# Side-chain swaps in a minibinder against a DUF4314 protein

The target was a DUF4314 domain-containing protein, shown here as what may be a single domain. Its binding site was mostly helical, with exposed hydrophobic side chains among polar and charged ones.

Target sequence: MSCPDRKTVERLRAEYPVGCRIVLDEMDDKQAPKIGTQGTCMGVDDAGSIMVSRDSGGSLNVAYGADSCHRVASEGEIKESLDHLGKTRQTGPRCPRCGAKPDCYDHQQQALSRRADIQVCNRCGNIEAMEDFAGNKSLLADWAIVKAGWVE

Starting minibinder, 93 residues: GVHLMNLEDIVEVFRQGLAEFGVIEGYEETETGLLIFVKLKDPKNPSTVQRIRDKLAKHLGDVIKISVTVQNPGHITIALDLKDLYKMLPPPN

Here is the predicted structure of the unmutated complex.
Amino acid sequence: MSCPDRKTVERLRAEYPVGCRIVLDEMDDKQAPKIGTQGTCMGVDDAGSIMVSRDSGGSLNVAYGADSCHRVASEGEIKESLDHLGKTRQTGPRCPRCGAKPDCYDHQQQALSRRADIQVCNRCGNIEAMEDFAGNKSLLADWAIVKAGWVE
Amino acid sequence: GVHLMNLEDIVEVFRQGLAEFGVIEGYEETETGLLIFVKLKDPKNPSTVQRIRDKLAKHLGDVIKISVTVQNPGHITIALDLKDLYKMLPPPN
């Protein structure tokens, strides 16, 4: 198994900048973390390994040529996409946070989200206020519109 | 996914939001709303109830009508209005 050349390492470093989010796709090691393990890229070493700090704790290296991973959108990247949808009024008929149809007042998209510059239904607006009171915010990655793949 | 709140979720929100001030001893759903019973961590501090009222007003003042009643030193009851409570719950089947 040969090390990648310098040009390849430079490409990997550009593709996987420090701080980007990683999902494990394949590991050539029985004792490796499960496929789908998520973490944060800490950098790419001179051997082309993507160094990852796992969300569950500990680390892993995605070895060049043997293992694979891919990036997922960060909370910041999702926010930028949601802000754009809100500014261009390209929201669909369903609440972007919970997916509810606007079938009653509580599900009308009239509340400005506390998480991104986009309107959510009145119920979700109230739920976000409760989360702020508790100090326990839900992730943008869990929003219905994001899970449906409508936001890139 | 995004979790829609039920009654237990609302109580847990208050447990977390009030943790610096006290512990929840229980709760009761009534015809008019939800009562949450709180034992204060520092019953001798006279400013604690006002700090609780201030935090509630800051985050929830335009969301749900809330009243705070002092039962005795160190014990308060937080009452949530039924109309506003149902905005947080899933619609009935």

The site centred on target N126, I127, A129, M130, F133 and A134, with R123, E131, D132 and N136 nearby. Every residue numbered above 93 belongs to the target. All structures and binding changes described here were computed, and none was observed experimentally. Each step made one swap in the template, meaning the best design up to that point.

## G17W

With G17W in place, predicted binding was far weaker than for the template. Binder G17, in helix 1, had only grazed target F133 and A134, and the variant could not be placed reliably. Glycine has no side chain, so the large indole probably found no room at this close approach.

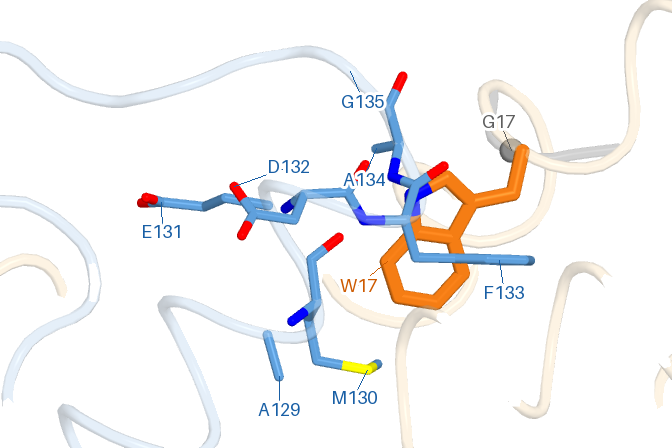
G17W laid onto the earlier design's pose near target F133 and A134, with the old side chain gray, the new one orange and target residues blue. The close-ups each come from a single predicted structure, whose polar contacts are dashed; the text follows the consensus of the predictions, so the two can differ.

## V63I

The V63I variant was predicted to bind about as well as the template. In a binder loop, valine had rested against target N126, and isoleucine also reached M130. The extra methyl group fitted but brought no evident benefit, so valine stayed.

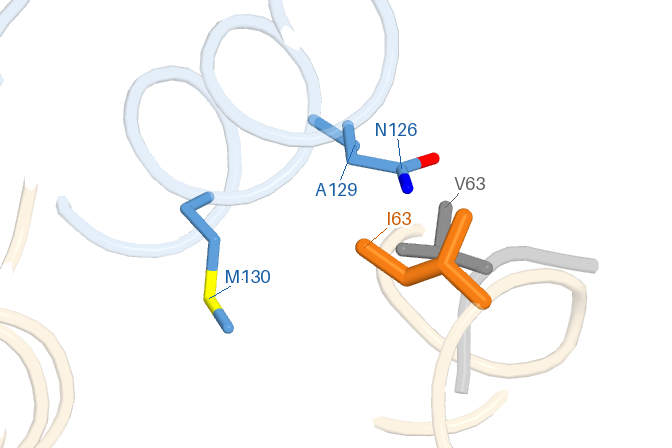
V63I with target N126, A129 and M130.

## G74S

For G74S, modelled binding was essentially unchanged. Neither residue made a lasting target contact from this binder loop, which probably explains the indifference. The swap was not kept.

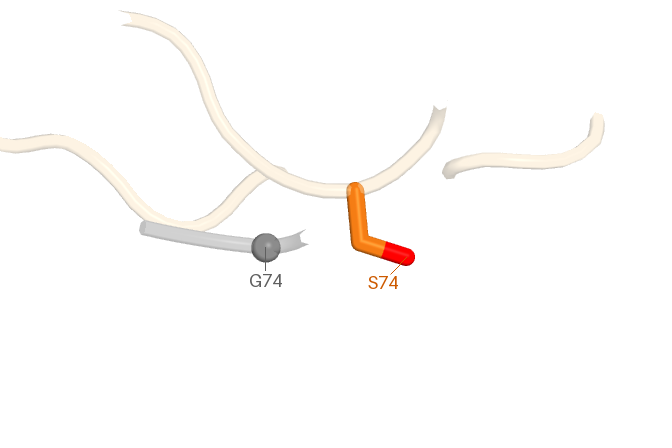
G74S, with no target residue close enough to draw.

## V13M

V13M was predicted to bind the target more tightly. In helix 1, valine had contacted target M130, F133 and A134. Methionine kept M130 and A134 and exchanged F133 for E131. Its longer, flexible side chain may have lain more fully along the target helix, including the nonpolar stem of E131. This variant became the template.

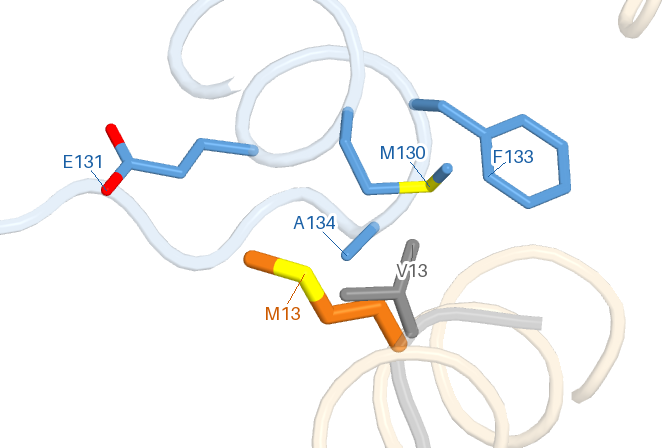
V13M with target M130, E131, F133 and A134.

## V63L

In silico, V63L lowered affinity. Leucine touched target N126 as valine had, and binder Q16 even gained packing and a hydrogen bond with target N136, so the contacts did not explain the loss. Since isoleucine had been tolerated, this loop may prefer side chains branched at the beta carbon.

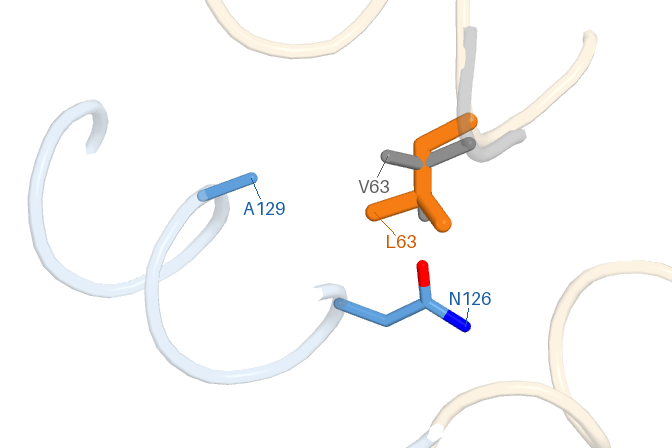
V63L with target N126 and A129.

## Y86F

After Y86F, the binder showed a predicted loss in affinity. In helix 3, tyrosine had brushed target D106 and R123, whereas phenylalanine brushed only D106. Binder Q16 gained a hydrogen bond to N136, but the backbone hydrogen bond between binder K87 and target N126 disappeared. The tyrosine hydroxyl may have helped position this segment beside a polar part of the target.

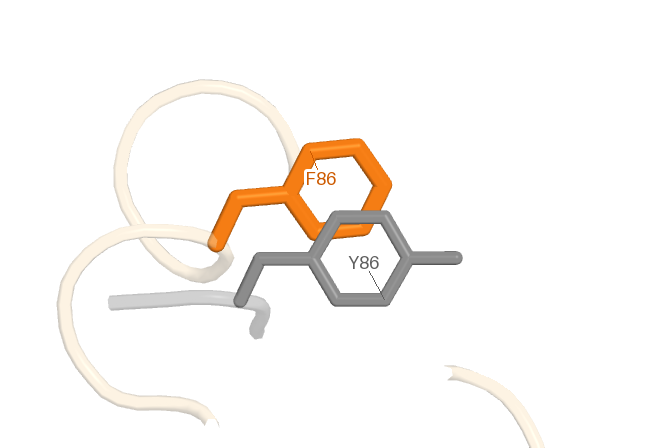
Y86F, with no target residue close enough to draw.

## I64P

With I64P in place, computed binding was weaker. The loop isoleucine had made marginal contact with target M130, and proline made none that persisted. A new backbone hydrogen bond between binder H59 and target R114 did not compensate. Proline restricts the backbone and lacks an amide hydrogen, so it may have distorted the loop.

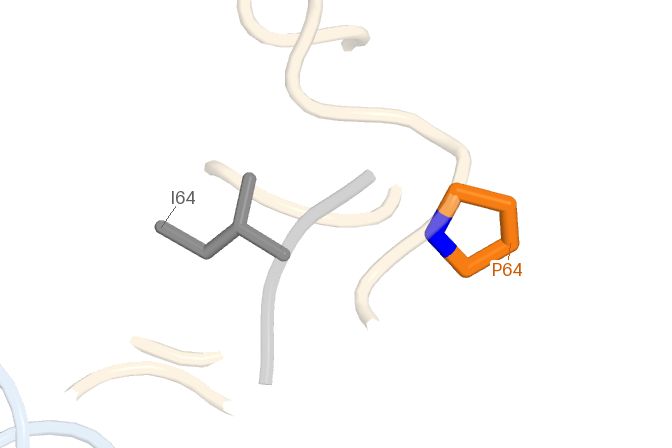
I64P, with the old binder laid onto the new pose and no target residue close enough to draw.

## L89F

The L89F variant was a worse predicted binder than the template. Leucine, in the loop after helix 3, had lightly touched target R123, and phenylalanine lost that contact. As with Y86F, the backbone hydrogen bond between binder K87 and target N126 vanished, suggesting that it depended on how the neighbouring residues sat.

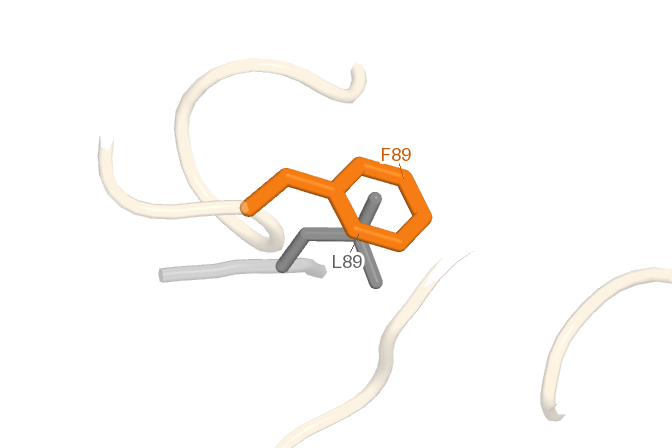
L89F, with no target residue close enough to draw.

## M13F

For M13F, predicted binding stayed about level. Phenylalanine covered the same target residues as methionine, M130, E131 and A134, while binder Q16 gained packing and a hydrogen bond with N136. The position apparently rewarded a hydrophobic side chain larger than valine, whether flexible or aromatic. Methionine was retained.

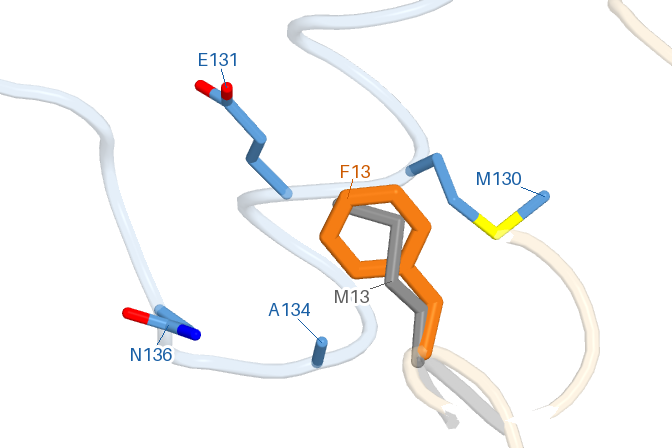
M13F with target M130, E131, A134 and N136.

## G17K

G17K was predicted to bind far more loosely. Where glycine had skimmed target F133 and A134, lysine left the complex without a dependable placement. Tryptophan and lysine differ greatly in chemistry but are both large, which pointed to lack of space as the shared problem.

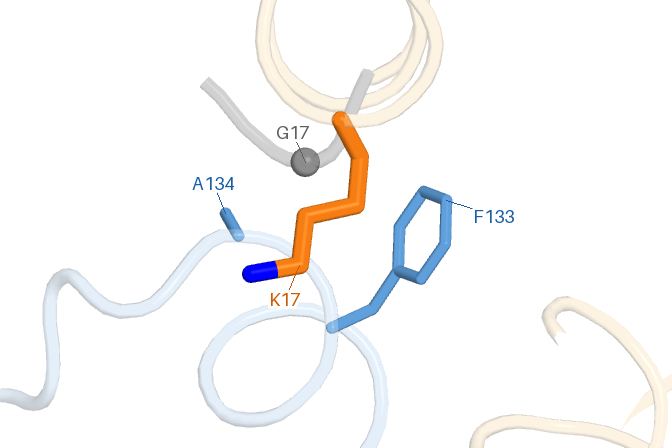
G17K with target F133 and A134.

## M88E

In silico, M88E reduced affinity. Methionine in helix 3 had nestled against target N126, I127 and M130, whereas glutamate held no lasting contact. The binder shifted, and its M5 picked up target M130. A carboxylate is costly to remove from water and probably could not replace methionine on this largely nonpolar patch.

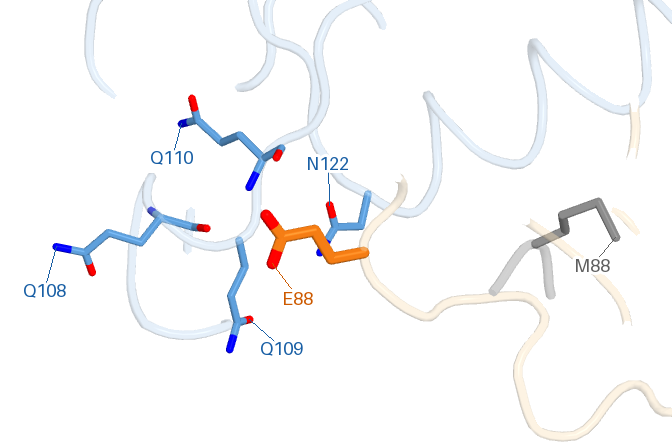
M88E, with the old binder laid onto the new pose, near target Q108, Q109, Q110 and N122.

## L18V

After L18V, the binder showed predicted parity with the template. Leucine in helix 1 had leaned on target F133, which the shorter valine scarcely reached. Other binder residues surrounding that ring may have made this contact dispensable. Leucine stayed.

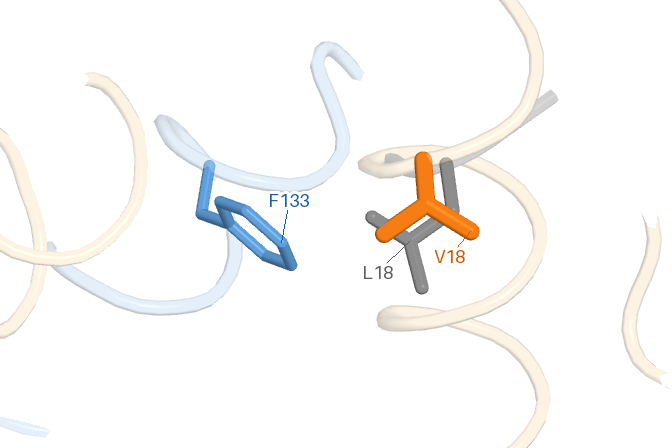
L18V with target F133.

## D54E

With D54E in place, modelled binding was about the same. Neither side chain engaged the target consistently from helix 2, and the swap preserved the negative charge. It was not carried forward.

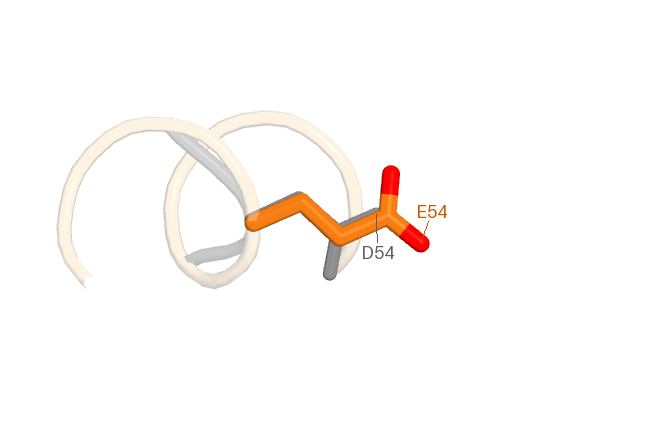
D54E, with no target residue close enough to draw.

## M5E

The M5E variant was a better predicted binder than the template. Methionine, in the N-terminal loop, had touched target I127, while glutamate had no persistent partner. Binder V2, however, gained contacts with target E131 and N136 and a backbone hydrogen bond to S138. A residue that prefers water may have let the loop settle differently, making the benefit indirect. This variant became the template.

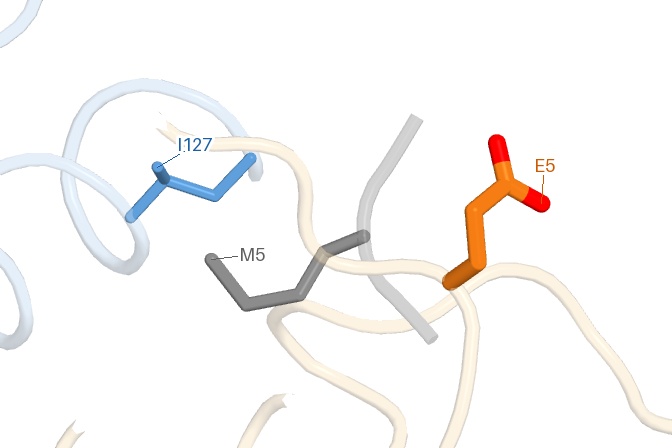
M5E with target I127.

## M88D

For M88D, predicted binding deteriorated sharply. Aspartate lost methionine's contacts with target N126 and M130, the binder shifted, and binder V2 came away from E131, N136 and S138. Both acidic replacements had thus displaced the binder, supporting the inference that M88 served as a hydrophobic anchor.

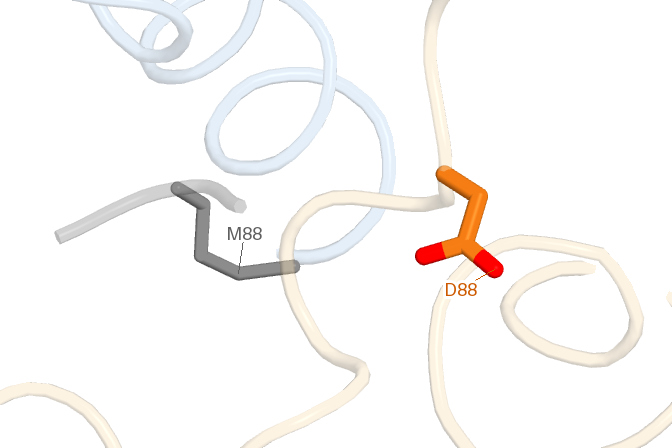
M88D, with the old binder laid onto the new pose and no target residue close enough to draw.

## L60Y

L60Y was predicted to bind much more loosely. Tyrosine in helix 2 touched the same target residues as leucine, A129, M130 and F133, so the contacts alone did not account for the drop. A rigid ring with a polar hydroxyl may have fitted poorly in this central hydrophobic space.

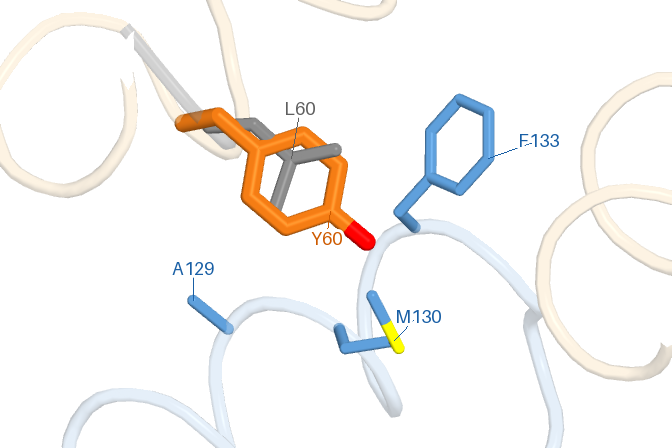
L60Y with target A129, M130 and F133.

## L56R

In silico, L56R left affinity about unchanged. Leucine in helix 2 had lain against target F133, which arginine only grazed. Binder H59 gained a backbone hydrogen bond to target R114, and binder I64 and K87 gained contact with N126. Meanwhile, binder V2 lost E131 and N136, and L4 lost M130. These changes may have offset one another, and leucine was kept.

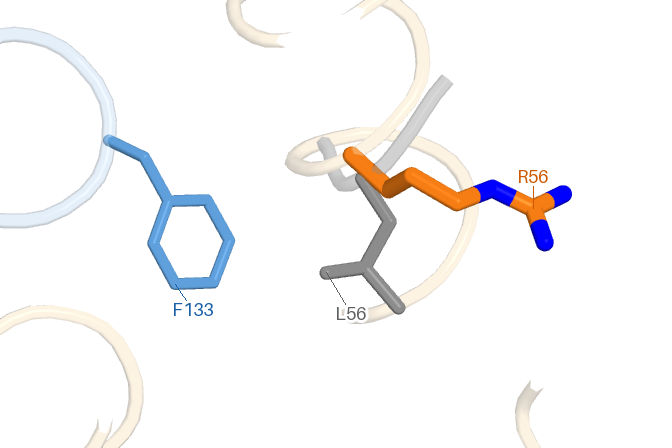
L56R with target F133.

## V2A

After V2A, predicted affinity was on a par with the template. In the N-terminal loop, alanine kept valine's contact with target E131 but lost N136 and the backbone hydrogen bond to S138. Those contacts therefore seemed to contribute little, casting doubt on them as the explanation for M5E. Valine stayed.

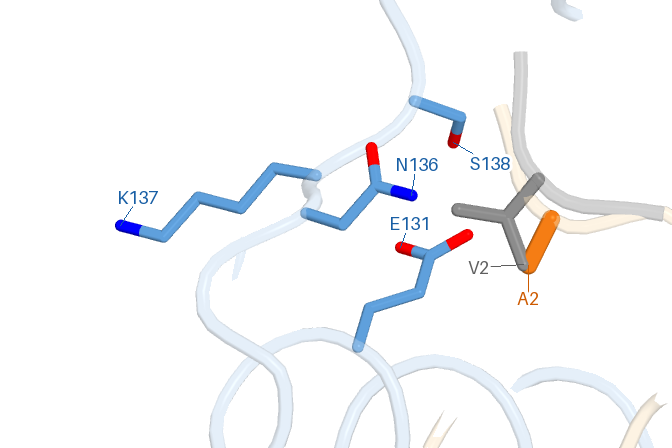
V2A with target E131, N136, K137 and S138.

## The final design

The best design carried V13M and M5E. It was predicted to bind far better than the starting minibinder, with a confidently modelled interface.

Final sequence: GVHLENLEDIVEMFRQGLAEFGVIEGYEETETGLLIFVKLKDPKNPSTVQRIRDKLAKHLGDVIKISVTVQNPGHITIALDLKDLYKMLPPPN

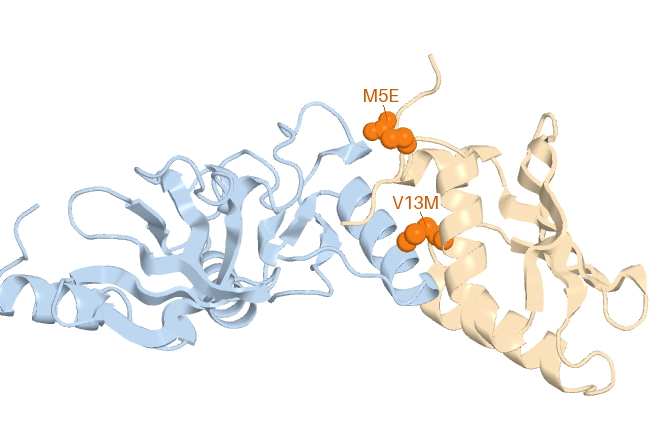
The final complex, with the target pale blue, the binder pale orange and the side chains that differ from the start as orange spheres.

## What the predictions favored

The predictions favored a hydrophobic surface around target M130 and F133. Binder L4, I10, M13, F14, L60 and M88 met M130, while F14, L18, K55, L56, H59 and L60 surrounded F133. Of these, L4, I10, F14, K55 and H59 were never varied, and positions 18 and 56 tolerated the swaps tried.

The preferred side chains were methionine or phenylalanine at binder position 13, glycine at 17, leucine at 60, valine or isoleucine at 63, and methionine at 88. Glutamate outperformed methionine at position 5 without a lasting contact of its own. At the edge, Y86 and L89 appeared to support the backbone hydrogen bond between binder K87 and target N126. The hydrogen bond from binder Q16 to target N136 also appeared in weaker variants and did not by itself signal better predicted binding.

The predictions argued most strongly against large residues at 17, tyrosine at 60 and acidic residues at 88, particularly aspartate. They also disfavored leucine at 63, proline at 64 and phenylalanine at 86 or 89.